# Mutational analysis of a nanobody designed against a Knr4/Smi1-like protein

The target was a Knr4/Smi1-like domain-containing protein from an unclassified Variovorax.

Target sequence: MNLEDPFRAVEEWSGCAISQPLRALLSSLGDTTVGDLAHFYAPVDLLERNETYETRTYCPGWLTIGDDGGGSAIVVAPDRWPTAVYLVGHGSMSRADFVEVAEDLREWISSDCSCRFPR

Starting nanobody, numbered sequentially along the chain: QVQLQESGGGLVQPGGSLRLSCAASGRLPSVLILSWFRQAPGKEREFVAVAVWSVGSTFYADSVQGRFTVSRDDAKNTVYLQMNSLKPEDTAVYYCAILYNVSSGRARVYWGQGTQVTVSS

In silico complex, binder last:
Amino acid sequence: MNLEDPFRAVEEWSGCAISQPLRALLSSLGDTTVGDLAHFYAPVDLLERNETYETRTYCPGWLTIGDDGGGSAIVVAPDRWPTAVYLVGHGSMSRADFVEVAEDLREWISSDCSCRFPR
Amino acid sequence: QVQLQESGGGLVQPGGSLRLSCAASGRLPSVLILSWFRQAPGKEREFVAVAVWSVGSTFYADSVQGRFTVSRDDAKNTVYLQMNSLKPEDTAVYYCAILYNVSSGRARVYWGQGTQVTVSS
Repeated sequence: MNLEDPFRAVEEWSGCAISQPLRALLSSLGDTTVGDLAHFYAPVDLLERNETYETRTYCPGWLTIGDDGGGSAIVVAPDRWPTAVYLVGHGSMSRADFVEVAEDLREWISSDCSCRFPR
Repeated sequence: QVQLQESGGGLVQPGGSLRLSCAASGRLPSVLILSWFRQAPGKEREFVAVAVWSVGSTFYADSVQGRFTVSRDDAKNTVYLQMNSLKPEDTAVYYCAILYNVSSGRARVYWGQGTQVTVSS
């Protein structure tokens, strides 16, 4: 059984610290879809998912924590708390194309991720 | 389906304390997160606190940090919000909400009905 800390692996790979509150939320969510479309990755999958989307390359300083099932990544600044929530198409991953869907991840999740597409 | 019941609200003077309860009736399935929110008249609903169920961590809005404390009694399936050093701006209806799995890999939020807290001279 591998007991390696998946958050440390992501931190070492990315060079970005992951705040303790964010670690706690992601651990509790696990591999879960909240609301209709917001799918969050289990901590053990975070490194592989971020390697696949090349988050470190296209938006250094950010972490992909999930997706919307429709071609967009859910990204946050992992060293900030509270942290705002953004969507970006997997074909871009560029900071310039981030769309803010919530000012606070805690509020977004607790509202069933219903504010994904702000006006 | 889980039902949530808040209690413990009431009228208190500034500087006073109240303890809110959020009790689940029936069995709690896979609860992921329990949150407290509040809504004052004419304002948007505001995040107060979150308890991450699996690890027992709690996190607070800046406006209540150091004054409010979340605790839980697993035997009673109850979460508490201890509110100290209350101020008039804490006046609101307080809601608990849970995020829990409704099926494999899919979660939804349920809201309680709310309990009124009034801080007034």

All structures and effects on binding described here were computed, and none was measured in an experiment.

## 1. F59I/L99I

The variant F59I/L99I ranked far worse than the starting design. Originally, F59 in CDR2 lay against target P21 and A24, and L99 in CDR3 against target V34. The variant could not be placed reliably on the target. Since both positions stayed hydrophobic, side-chain shape may have mattered at one or both.

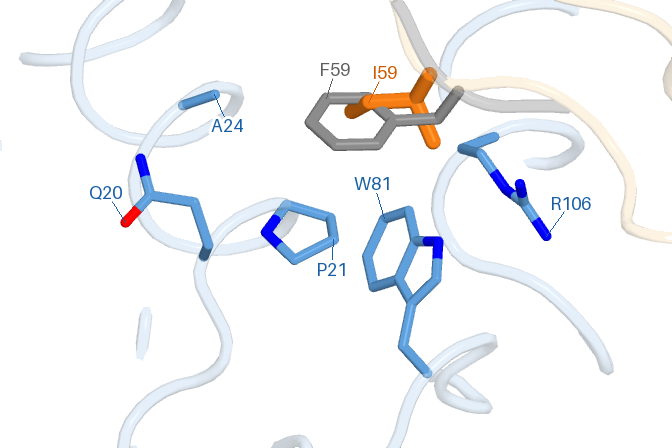
F59I near target P21, A24 and W81, with the old side chain in gray, the new one in orange and target residues in blue. Only one of the repeated predictions is pictured each time, with dashes for its possible hydrogen bonds; the description keeps to bonds found in a majority of the models.

## 2. I33R/A107P

Computed binding went down with I33R/A107P. Binder I33 had only grazed target L25, S28 and I109, while the A107 backbone hydrogen-bonded to that of target T33 and G35. No dependable complex emerged, but proline lacks the amide hydrogen used in such pairing, and arginine may have been ill-suited to largely nonpolar surroundings.

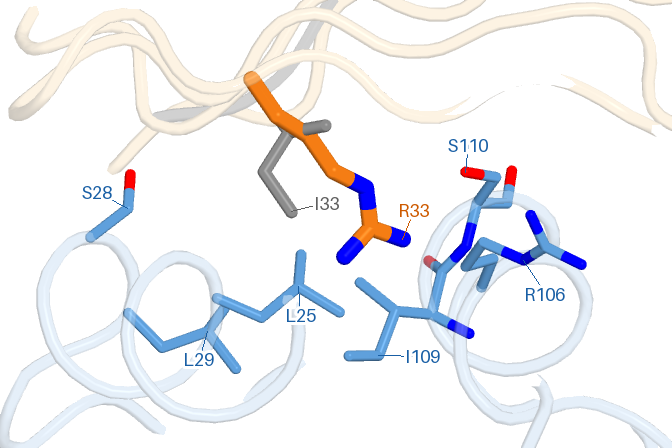
I33R, overlaid on the earlier pose, near target L25, S28, L29 and I109.

## 3. I33T/A107T

I33T/A107T was predicted to be severely damaging. Its binding mode was uncertain, leaving the new contacts unknown. Threonine would offer less nonpolar surface than I33 to target L25 and I109, and its branching at binder position 107 might have disturbed the backbone pairing with target T33 and G35.

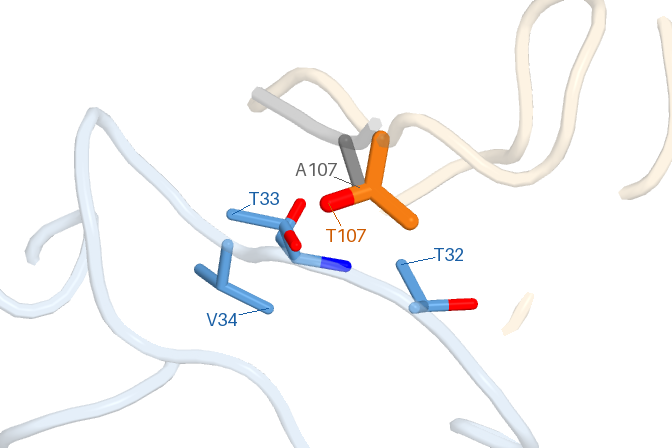
A107T, overlaid on the earlier pose, beside target T32, T33 and V34.

## 4. I33L/N101Y

By the score, I33L/N101Y was far inferior to the starting design. Both original residues made marginal contacts, I33 with target L25, S28 and I109, and N101 with target T32. These did not explain so large a loss, and the variant gave no trustworthy model to inspect.

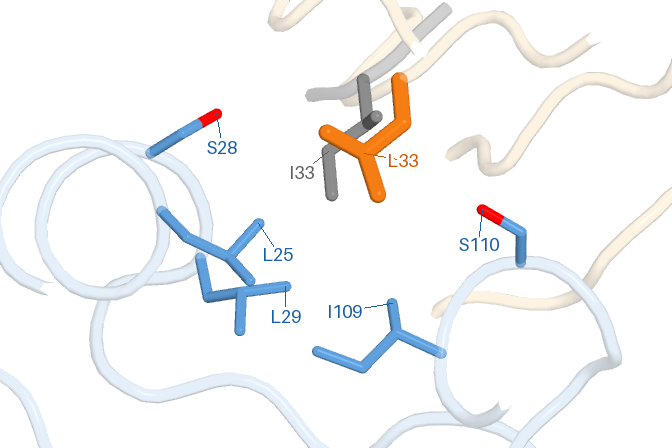
I33L among target L25, S28, L29 and I109.

## 5. L32Y/S54H

With L32Y/S54H, computed binding fell sharply. Target S28 had been hydrogen-bonded to the backbone of binder L32 and lightly contacted by binder S54. The larger rings might have crowded this region, although the variant's placement was too uncertain to show it.

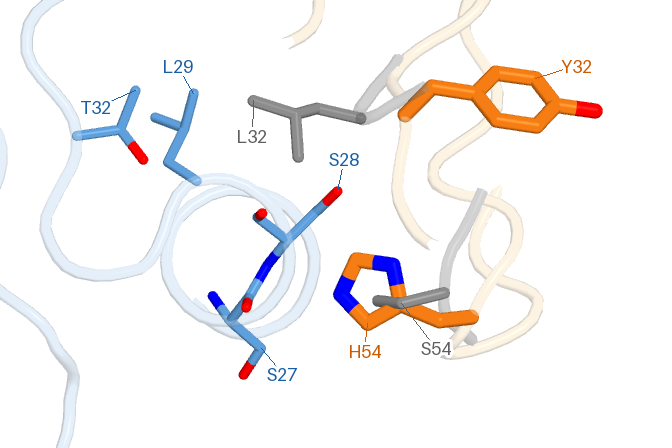
L32Y and S54H, overlaid on the earlier pose, with target S27, S28, L29 and T32.

## 6. F59Y/L99M

The pair F59Y/L99M ranked far below the starting design. It added a hydroxyl to the ring covering target P21 and A24, and put a more flexible chain beside target V34. Either could have spoiled a nonpolar fit, but no reliable structure was obtained.

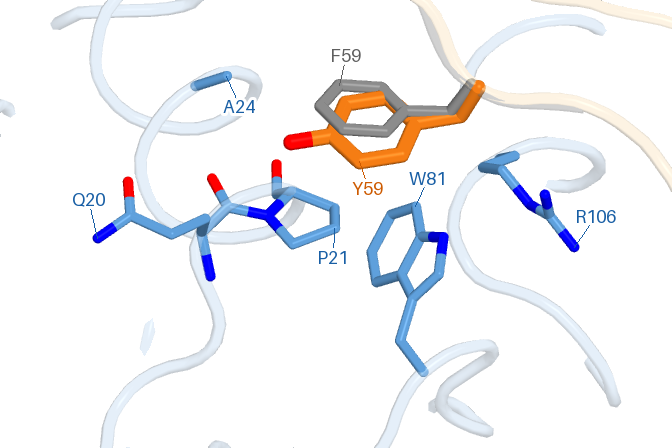
F59Y, overlaid on the earlier pose, near target Q20, P21, A24 and W81.

## 7. F59Y/R108N

F59Y/R108N was predicted to be highly damaging. Binder R108 had rested against target G35 and formed salt bridges with target D36 and D112, which a short, neutral asparagine could not reproduce. As with the previous variant, no clear binding mode was found. Their shared F59Y was a possible cause, but it was never tested alone.

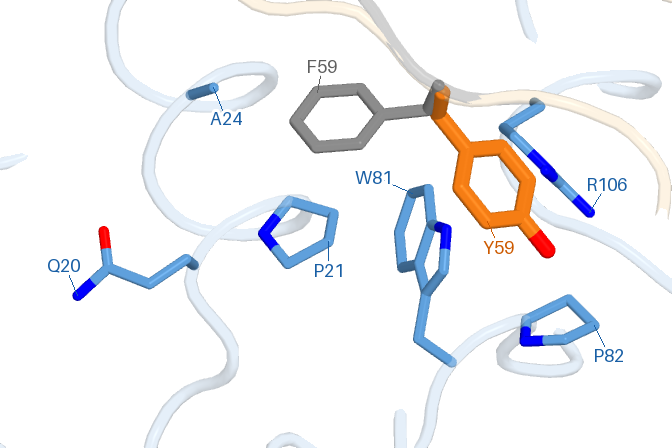
F59Y, overlaid on the earlier pose, with target P21, A24, W81 and P82.

## 8. L32S/L99T

Computed binding dropped steeply for L32S/L99T. Binder L32 had bonded to target S28 through its backbone, whereas L99 made nonpolar contact with target V34. Small polar replacements may have weakened that contact or the support of the loops, though the variant's own contacts could not be established.

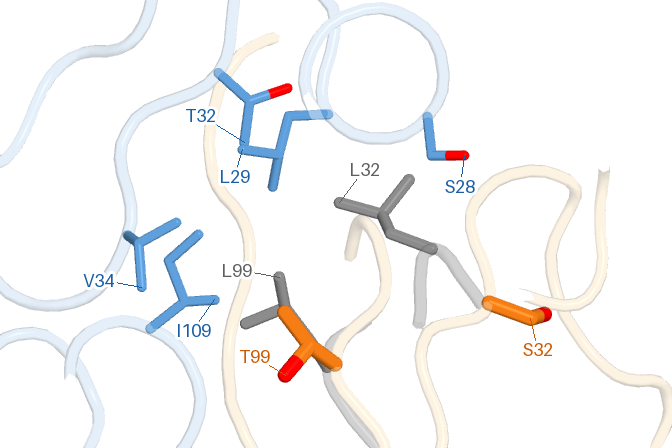
L32S and L99T with target S28, L29, T32 and V34.

## 9. N101R/G105R

N101R/G105R was predicted to be tolerated, ranking about level with the starting design, and was not carried forward. Binder R101 remained peripheral, brushing target S28 as well as T32. Binder R105 kept the backbone pairing with target T33 and added a salt bridge to target D31. Elsewhere, binder I33 gained contact with target L29, and binder R106 with target T33 and the D36 backbone. These additions brought no net benefit, perhaps because ordering and desolvating long charged side chains carries a cost.

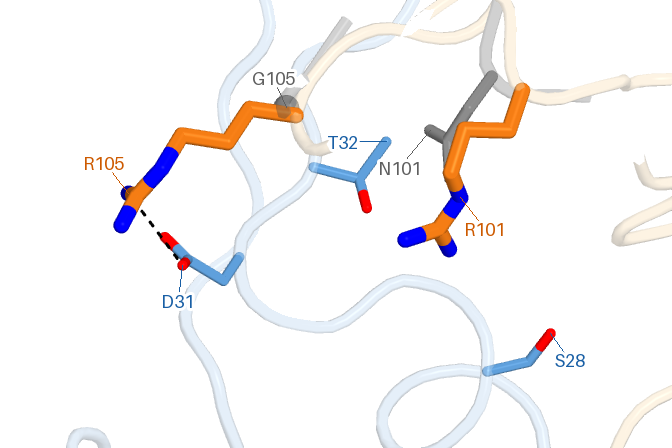
N101R and G105R near target S28, D31 and T32.

## 10. S54T/S57Y

S54T/S57Y ranked better than the starting design and became the best design so far. The original CDR2 serines had scarcely reached the target. Now T54 hydrogen-bonded to target S28, and Y57 lay across target Q20, P21 and A24. Binder I33 and V55 also settled against target L29 and A24, respectively. Fuller coverage of this helix probably accounted for the gain, although the mutations' separate shares were unknown.

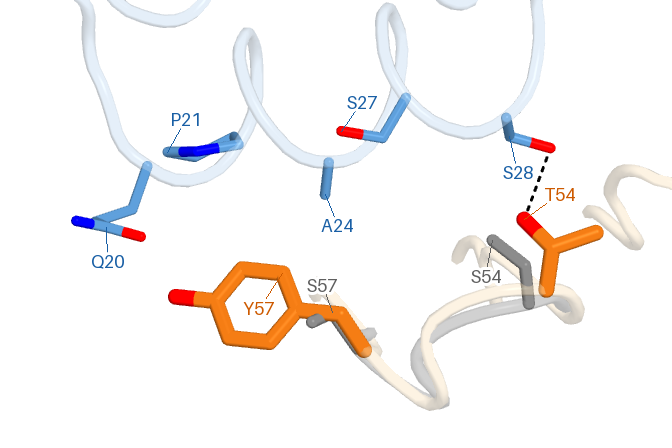
S54T and S57Y with target Q20, P21, A24 and S28.

## 11. V55T/R106Y

Adding V55T/R106Y to the best design so far sent computed binding far down. Binder V55 had sat against target A24, while binder R106 only skimmed target T32, T33, G35 and D36. The variant had no well-defined placement. A hydroxyl facing the alanine methyl, or the loss of positive charge near the aspartate, might have been responsible.

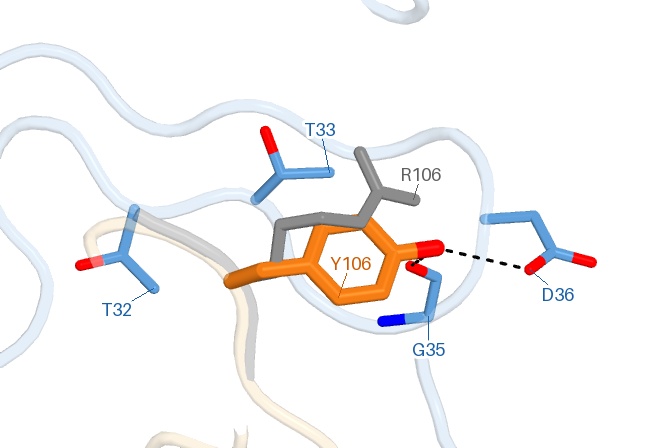
Binder R106Y beside target T32, T33, G35 and D36.

## 12. L32F/N101R

L32F/N101R ranked far worse than the best design so far. Without a credible complex, neither the L32 backbone bond to target S28 nor the faint contact of N101 with target T32 could be followed. Because N101R had been tolerated in variant 9, the bulky F32 was the likelier cause, although the background and partner mutation differed.

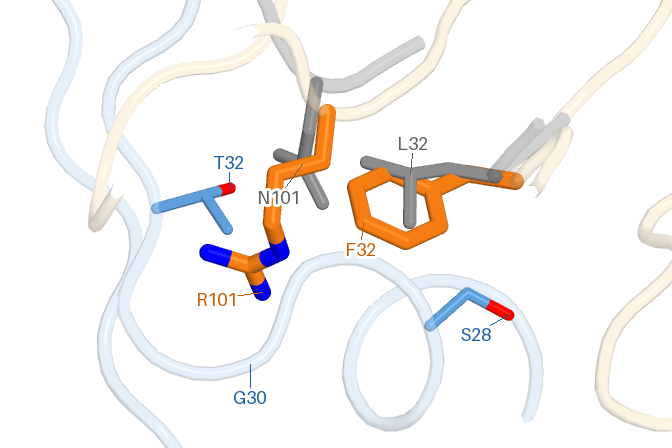
L32F and N101R near target S28, G30 and T32.

## 13. I33G/V109I

The score placed I33G/V109I far below the best design so far. Binder I33 had been nestled against target L25 and L29, and binder V109 against target S110 and D112, with a backbone hydrogen bond to the latter. The new contacts were unresolved. Glycine may have left a cavity and loosened CDR1, or isoleucine may have crowded its site.

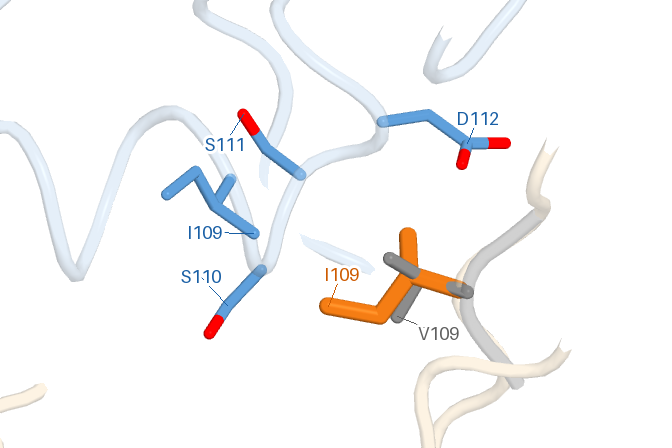
Binder V109I, overlaid on the earlier pose, with target S110, S111 and D112.

## 14. V31A/V52Y

Computed binding rose greatly with V31A/V52Y, which became the best design so far. Binder position 31 had no consistent target contact before or after. In contrast, Y52 spanned target A24, L25 and S28, where valine had met only A24. Binder V55 gained contact with target S27 and binder R106 bonded to the target D36 backbone, while Y57 lost its contact with target Q20. The larger ring at position 52 probably filled space along the helix, though an indirect contribution from V31A could not be excluded.

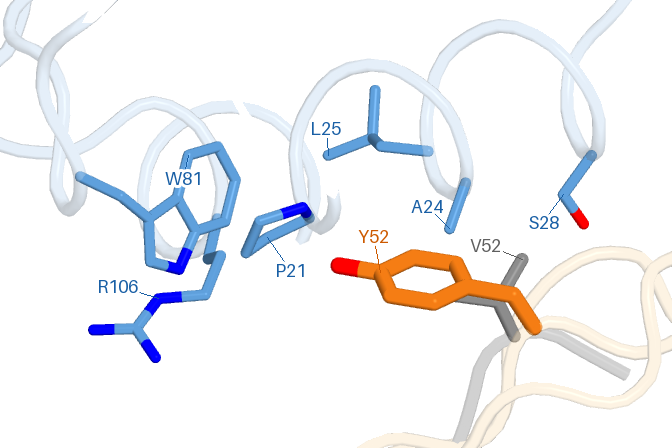
V52Y with target P21, A24, L25 and S28.

## 15. W53V/R108Y

W53V/R108Y was predicted to be advantageous, and both mutations were retained. Binder W53 had hardly engaged target S28, whereas V53 hydrogen-bonded to it through the backbone, suggesting a small adjustment of CDR2. By this stage R108 no longer showed its original salt bridges and simply lay against target G35. Y108 covered target G35 and D112 and hydrogen-bonded to target D36, so a ring with a hydroxyl appeared to suit this acidic patch. Either mutation, or both, could have produced the gain.

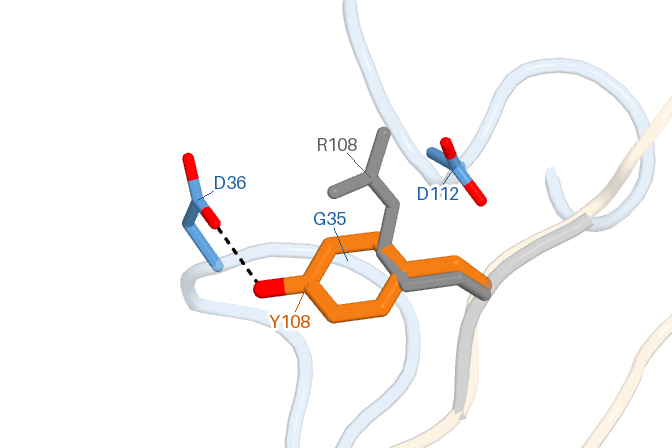
R108Y with target G35, D36 and D112.

## 16. L32M/Y108F

By the score, L32M/Y108F was inferior to the best design so far. Binder M32 kept the backbone bond to target S28 and added contact with target L29 and T32. F108 still covered target G35 and D112 but, lacking the hydroxyl, lost the bond to D36. The V53 backbone bond to target S28 also disappeared. These polar losses plausibly outweighed the extra packing.

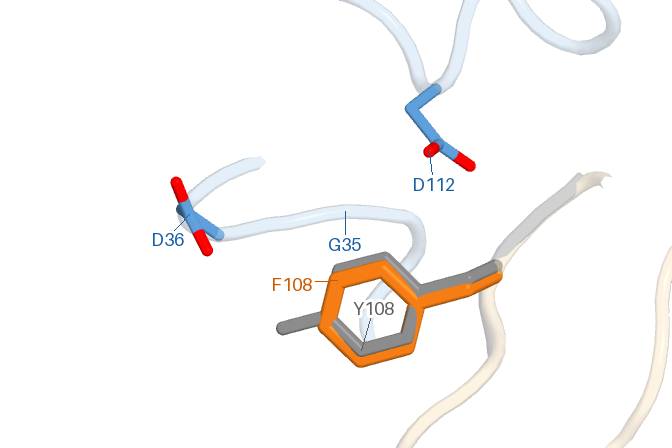
Y108F with target G35, D36 and D112.

## The final design and what the predictions favored

The best design overall was variant 15, which carried V31A/V52Y/W53V/S54T/S57Y/R108Y. It ranked far better than the starting nanobody, and its interface was predicted with confidence.

Final sequence: QVQLQESGGGLVQPGGSLRLSCAASGRLPSALILSWFRQAPGKEREFVAVAYVTVGYTFYADSVQGRFTVSRDDAKNTVYLQMNSLKPEDTAVYYCAILYNVSSGRAYVYWGQGTQVTVSS

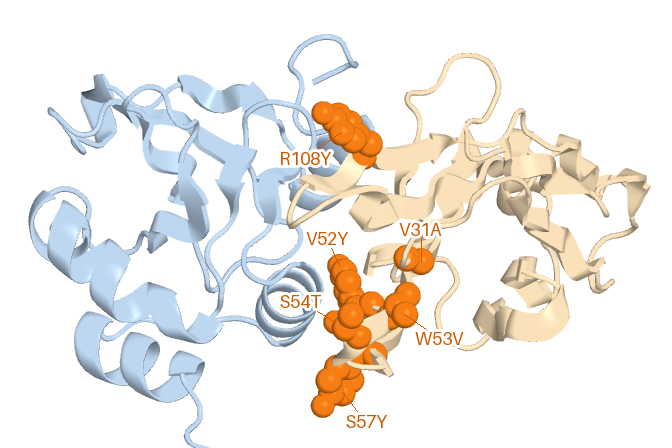
The final complex, with the target in pale blue, the binder in pale orange and side chains that differ from the start as orange spheres.

The predictions favored broad coverage of the target helix from P21 to L29. The binder supplied aromatic rings at positions 52, 57 and 59 and aliphatic side chains at 33 and 55. Target S28 served as a polar anchor for binder T54 and the backbones of L32 and V53.

Along target T33 to D36, the favored arrangement paired the backbones of binder G105 and A107 with the target, set L99 against target V34, and used a tyrosine at 108 to combine packing with a hydrogen bond to target D36. Binder F37, F47, V109 and W111 provided a hydrophobic surface for the target segment from R106 to D112.

Because mutations came in pairs, what to avoid was less certain. Every variant that altered binder L32, I33, V55, F59, L99, A107 or V109 ranked lower, even with conservative replacements, and extra arginines at 101 and 105 gave no net gain. The predictions thus favored preserving those nonpolar residues, extending CDR2 over the helix, and keeping the hydrogen bonds to target S28 and D36.